# Side-chain edits in a minibinder against a Vibrio DUF3828 protein

Our target was a DUF3828 domain-containing protein from Vibrio, or possibly one domain of it. Its site combined a nonpolar helical patch with a neighboring strand and several charged side chains.

Target sequence: MARHFIFSLSLSLLSLSSSHAMSLELHTTYLDLRAQMYHRQYEQVLESLAKKLKKNIEDVDIGKSPVKFGQAFPFVSSISGSLITELSFFQTVDKETGKGCLSVNGLTDNYEPVVVSLEFVWEEKRWKVSHSKIDFIANYDLFYKEADCSK

The 90-residue starting binder: MSLLEAWFAPSGPQGPILRAFLRAVRGIEPALLRNAIDAFADFVLSNGRRALGDEFDRAEVLRRALRELRRRRGPSADVDRAIEEFLRSR

Predicted starting complex, target first:
């Protein structure tokens, strides 16, 4: 009896951890990506990019070279330099498809309005970026009111 | 000057990131060109739809963007191959 109880508890903890991680991580994942790029940890950034985004890459040194990383992913590597001040964000997660969308409203270093949108897919038990969009909008009234990753 | 021409100018509304990319495209290693073209096309189409409104024409915006990329890089077998491979995959 005690052995079956212990196994049941372990399974419950694993299930809860998985569910919690998927539902709460898009904005946190984005902040981690910004921090990794700031510290030039491009191997870690590369691990957070979806297979779809990397399918044409054959150079194994990309994660060890800031120049090559910027050449392969110019609009991922440019996020930190484009959106300086975060104002708000919106996110949606579709657990059935394992897809997510994050839109971040912010300002450039010249206080001009910008929106960064990241599409995520759940791969290898992590949220990974599958698409990035940087939208320089005409005025503050055009800030996103919801997550929008449409192309 | 049309909105499309203004949009692709270095001082256009697409902001500093497009200018930075177009200044750097000459130095992109041939092995990375295809991925850079994919990323550039996605950026231009996404921002072009918003910037051009009723004047947005997906095929024309893409054609103009690839022509500008080729001009900035310089004509070569590797850029022409990468553009051809990109177009074939669409």

All structures and outcomes here were computed rather than measured, so take every effect on binding as a prediction. We'll compare each design with the best one up to that point, the working design.

## F40V

The predicted outcome for F40V, against the starting binder, was a large loss. In the binder's third helix, F40 had rested against target F75; with valine, the binder could not be placed reliably. The shorter side chain probably could not replace that aromatic contact.

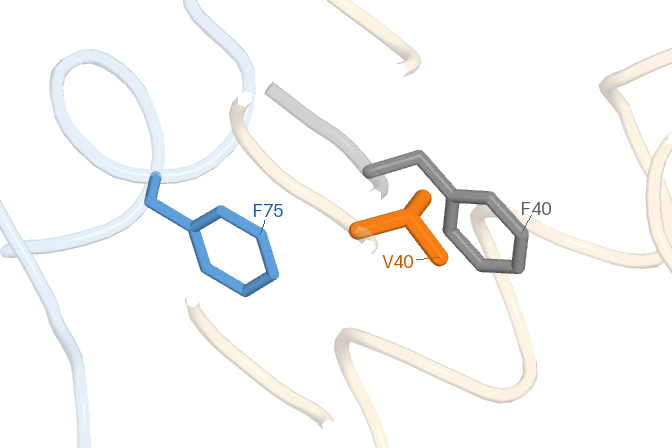
F40V near target F75, with the old side chain gray, the new one orange and target residues blue. Here and below, any dashes link polar atoms that lie close in one sampled model; some don't hold up in repeat predictions, and the text doesn't count them.

## E29D

With E29D made, predicted binding went down sharply. The binder's loop residue E29 had touched target K68 and hydrogen-bonded through its backbone to target Q71, despite the target's negative D59 nearby. Aspartate kept the charge but gave no dependable complex, suggesting that reach mattered.

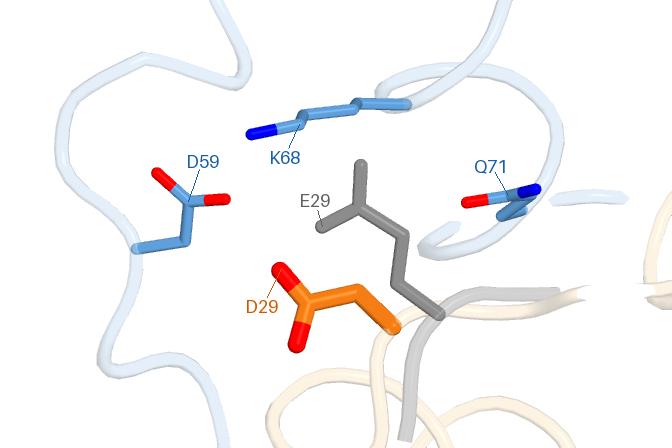
E29D beside target D59, K68 and Q71.

## A39Q

With A39Q, the binder was predicted to bind more tightly. In helix 3, alanine had touched target P74 and F75, and glutamine added F73. Binder P13 and Q14 also gained contact with target F136. The longer side chain plausibly filled spare room, and this became the working design.

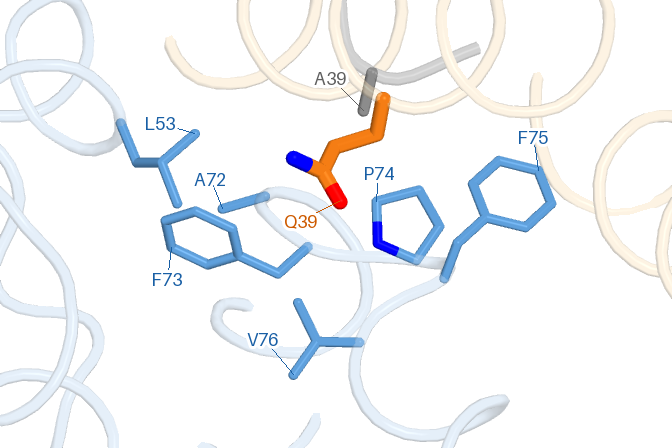
A39Q among target F73, P74 and F75.

## I17M

There was reason to expect much weaker binding from I17M. In helix 2, both side chains met target F75, S78 and F136, but binder P13 lost target E112 and F136. Perhaps branched isoleucine held this helix in place better than flexible methionine.

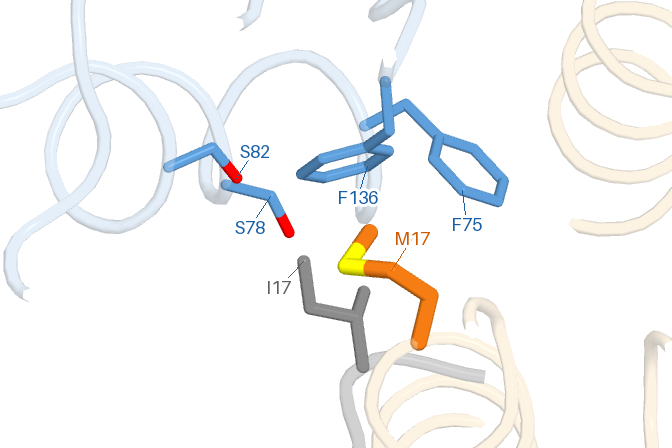
I17M with target F75, S78 and F136.

## S46D

When S46D was applied, modelled binding went down. Serine in helix 3 had only grazed target K133 and I134, whereas aspartate lay against K133 and hydrogen-bonded to target H131. Those contacts looked favorable and did not explain the loss.

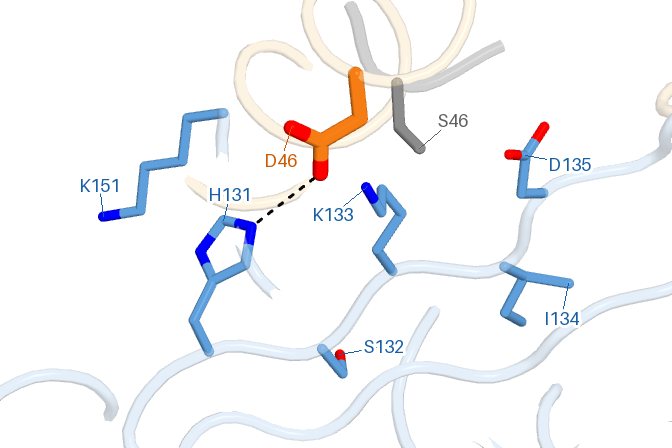
S46D near target H131, K133 and I134.

## L32D/A36N

The predicted grip of the L32D/A36N variant loosened greatly. In helix 3, L32 had nestled among target residues including I57, V60 and I62, while A36 skimmed target Q71, A72 and P74. No convincing complex remained. Burying a charge among nonpolar groups was a likely cost, though neither edit was tried alone.

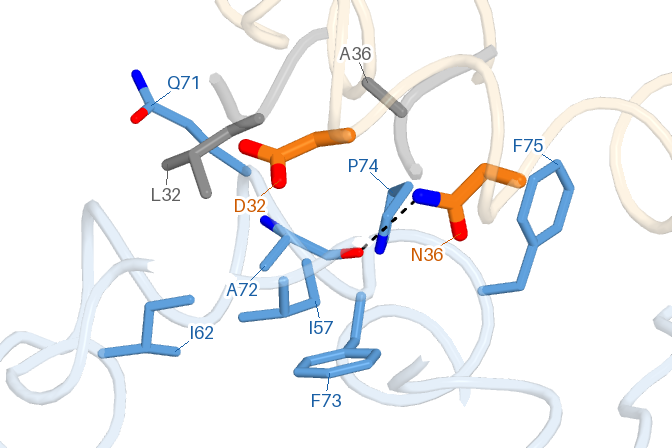
L32D/A36N facing target I57, I62, A72 and P74.

## P13I/A36W

Against the working design, the computed outcome for P13I/A36W was a large loss. Isoleucine in helix 2 kept proline's contacts with target E112 and F136. Tryptophan pressed against target Q71 and P74, which alanine had only brushed, while binder I17 lost target F75 and S78. Added bulk may have wedged the surfaces apart, but either edit could have been responsible.

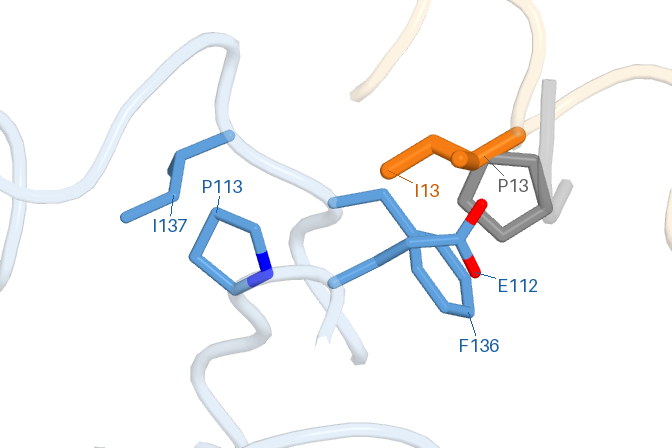
P13I beside target E112 and F136.

## F43N/S46D

With F43N/S46D made, predicted binding went up. In helix 3, F43 had contacted target F75. Asparagine kept that contact, added target K133 and hydrogen-bonded to the backbone of target I134. Binder D46 again bonded to target H131, and the whole binder shifted, bringing its I17 against target I134.

Remember that S46D alone had hurt. The gain therefore pointed to N43, whose amide could pair with the strand's backbone, possibly in cooperation with D46. Both edits joined the working design.

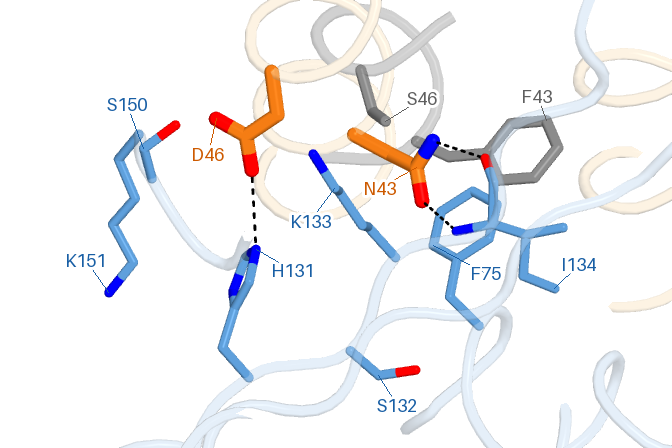
F43N/S46D with target F75, H131, K133 and I134.

## P16R

With P16R, the modelled binder appeared to bind more tightly. Proline in helix 2 had touched target F136; arginine kept that contact and formed a salt bridge with target E112. A long stem ending in a positive charge plausibly suited this pairing of ring and acid. P16R was carried forward.

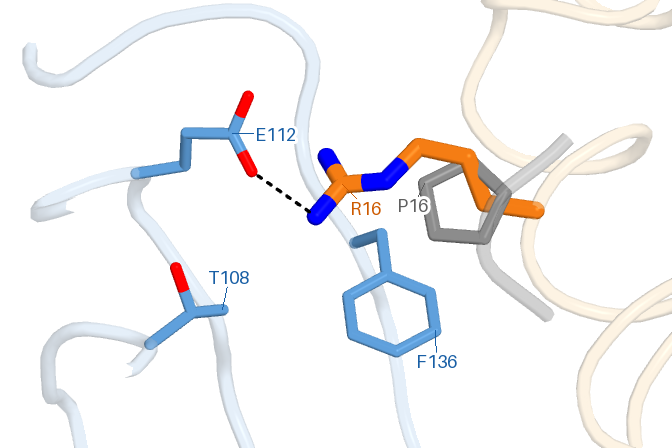
P16R near target E112 and F136.

## N35A

N35A was expected to make binding neither stronger nor weaker. Asparagine in helix 3 had hydrogen-bonded to the backbones of target L53 and A72, and alanine kept only the contact with target I57. Those bonds may have just repaid the cost of shedding water. The working design retained N35.

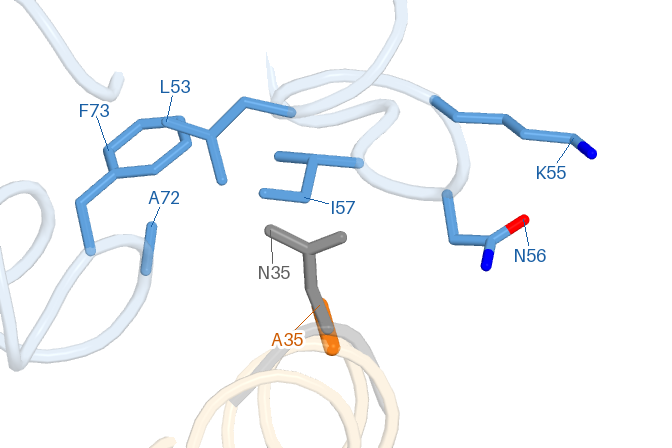
N35A among target L53, I57 and A72.

## Q39F

Once Q39F was applied, predicted binding fell steeply. Binder Q39 had by now settled against target L53 and F75, bonding to the backbone of target A72. Phenylalanine left the binder's placement uncertain, perhaps because a space that accepted alanine or flexible glutamine could not take a rigid ring.

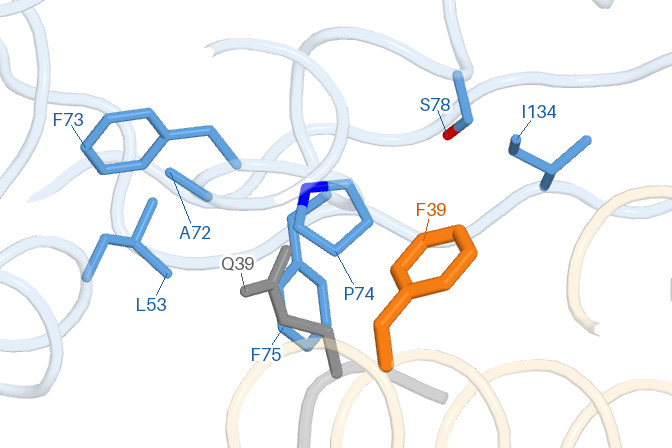
Q39F beside target L53, A72 and F75.

## N43I/R49H

The N43I/R49H variant's computed grip loosened markedly. Binder N43 had hydrogen-bonded to the backbones of target S132 and I134, and R49, farther along helix 3, to that of target K151. With no trustworthy complex and both positions changed, this design could not separate their effects.

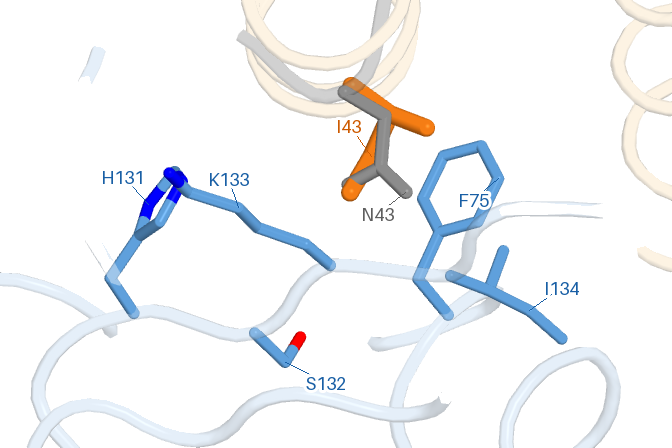
N43I near target F75, S132 and I134.

## N43I

For N43I alone, the predicted outcome was a large loss. Isoleucine still touched target F75 and K133, but its side chain could not hydrogen-bond to the strand. Since asparagine had also outperformed phenylalanine, this position seemed to need those backbone bonds more than nonpolar bulk.

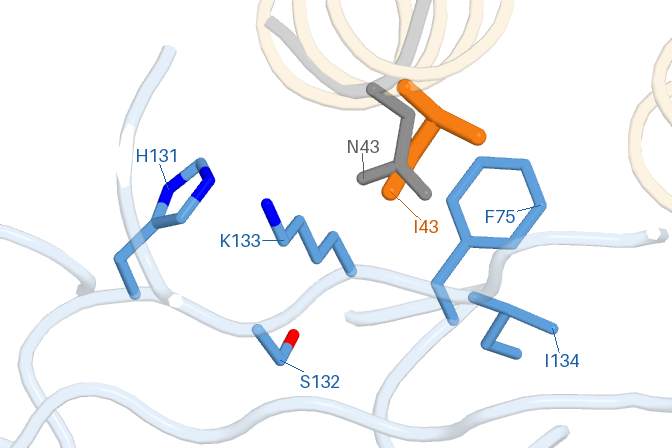
N43I with target F75, S132, K133 and I134.

## R49K

With R49K made, predicted binding stayed about level. Lysine preserved arginine's contact and backbone hydrogen bond with target K151, suggesting that either long, positive side chain would serve. The working design kept R49.

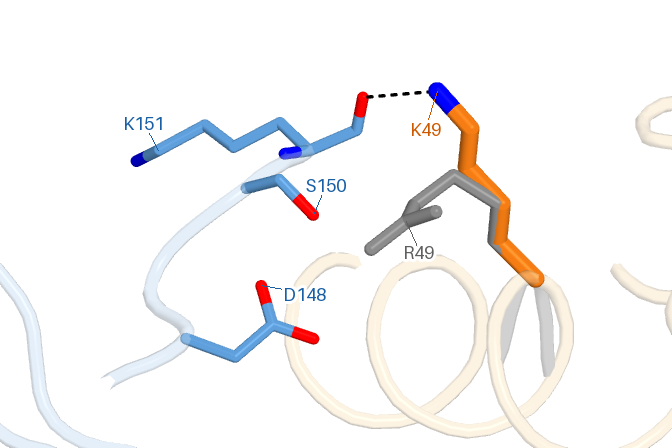
R49K beside target D148, S150 and K151.

## Q39W

With Q39W, the binder was predicted to bind far less tightly. Where glutamine had fitted against target L53, A72 and F75, tryptophan yielded no reliable arrangement. As with phenylalanine, crowding was the likely reason.

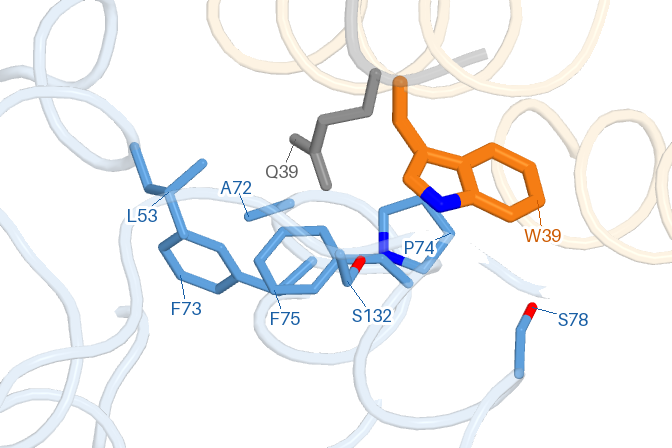
Q39W among target L53, A72 and F75.

## A24Y

There was reason to expect little change in binding from A24Y. Alanine in helix 2 had touched target P74. Tyrosine added target G70, S77 and S78, with a hydrogen bond to the S77 backbone. There was apparently room for a ring, but the contacts did not explain why it brought no gain. A24 stayed.

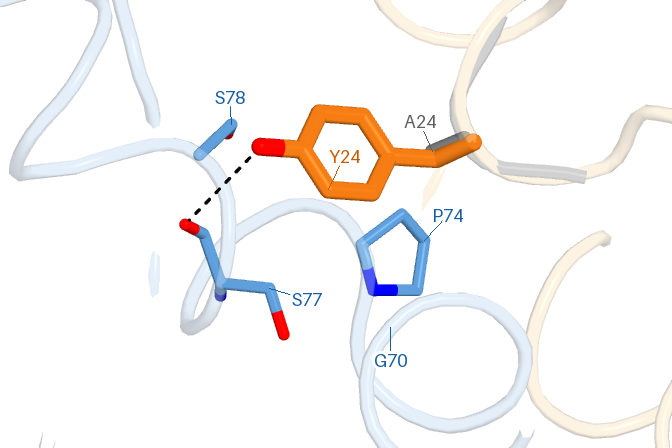
A24Y near target G70, P74, S77 and S78.

## N47W

When N47W was applied, computed binding dropped sharply. At this helix 3 position, both residues bonded to the backbone of target I134 and touched target D135. Elsewhere, binder P13, I17 and A24 lost target A138, I134 and P74, respectively. The large ring may have displaced helix 2, outweighing a new salt bridge from binder R16 to target D109.

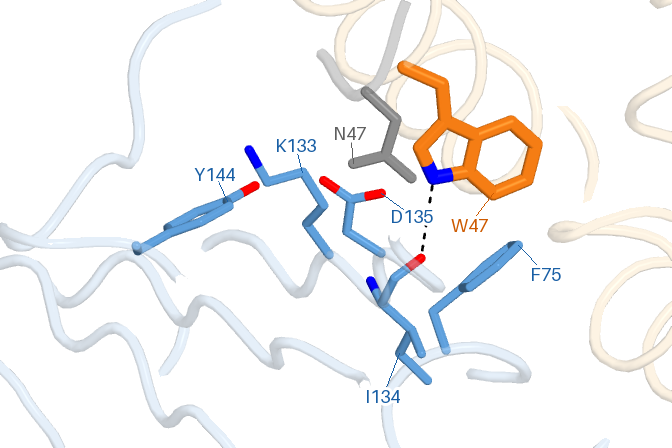
N47W beside target I134 and D135.

## What the target wanted from a binder

The best design in the series carried P16R/A39Q/F43N/S46D, and its predicted binding was far better than the starting binder's.

Its sequence: MSLLEAWFAPSGPQGRILRAFLRAVRGIEPALLRNAIDQFADNVLDNGRRALGDEFDRAEVLRRALRELRRRRGPSADVDRAIEEFLRSR

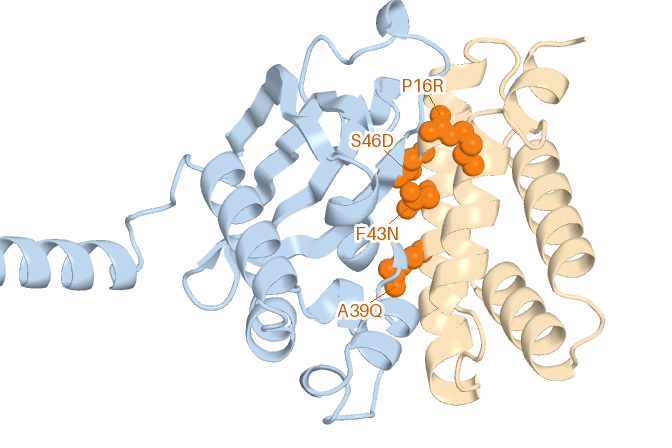
The whole final complex, with the target pale blue, the binder pale orange and the P16R/A39Q/F43N/S46D side chains as orange spheres.

So what should you take away? The predictions favored a nonpolar center, with binder I17, F21 and F40 around target F75, and binder L32 beside it. Around that center they favored polar side chains of suitable reach: binder Q39 by the target A72 backbone, and binder N43 and N47 bonding to the target strand at S132 and I134. They also favored long, charged side chains, with binder R16 meeting target E112 and binder E29 meeting target K68. Binder D46 came out ahead only alongside N43, while positions 24, 35 and 49 tolerated tyrosine, alanine and lysine, respectively.

In the binder, the predictions argued against large rings at 39 or 47, shorter side chains at 29 or 40, methionine at 17 and nonpolar residues at 43. Less certainly, because the edits came in pairs, they disfavored charge at 32 and bulk at 36. Overall, they favored side chains that fitted the available space and met the target's backbone or charges, and extra contacts alone were no guide.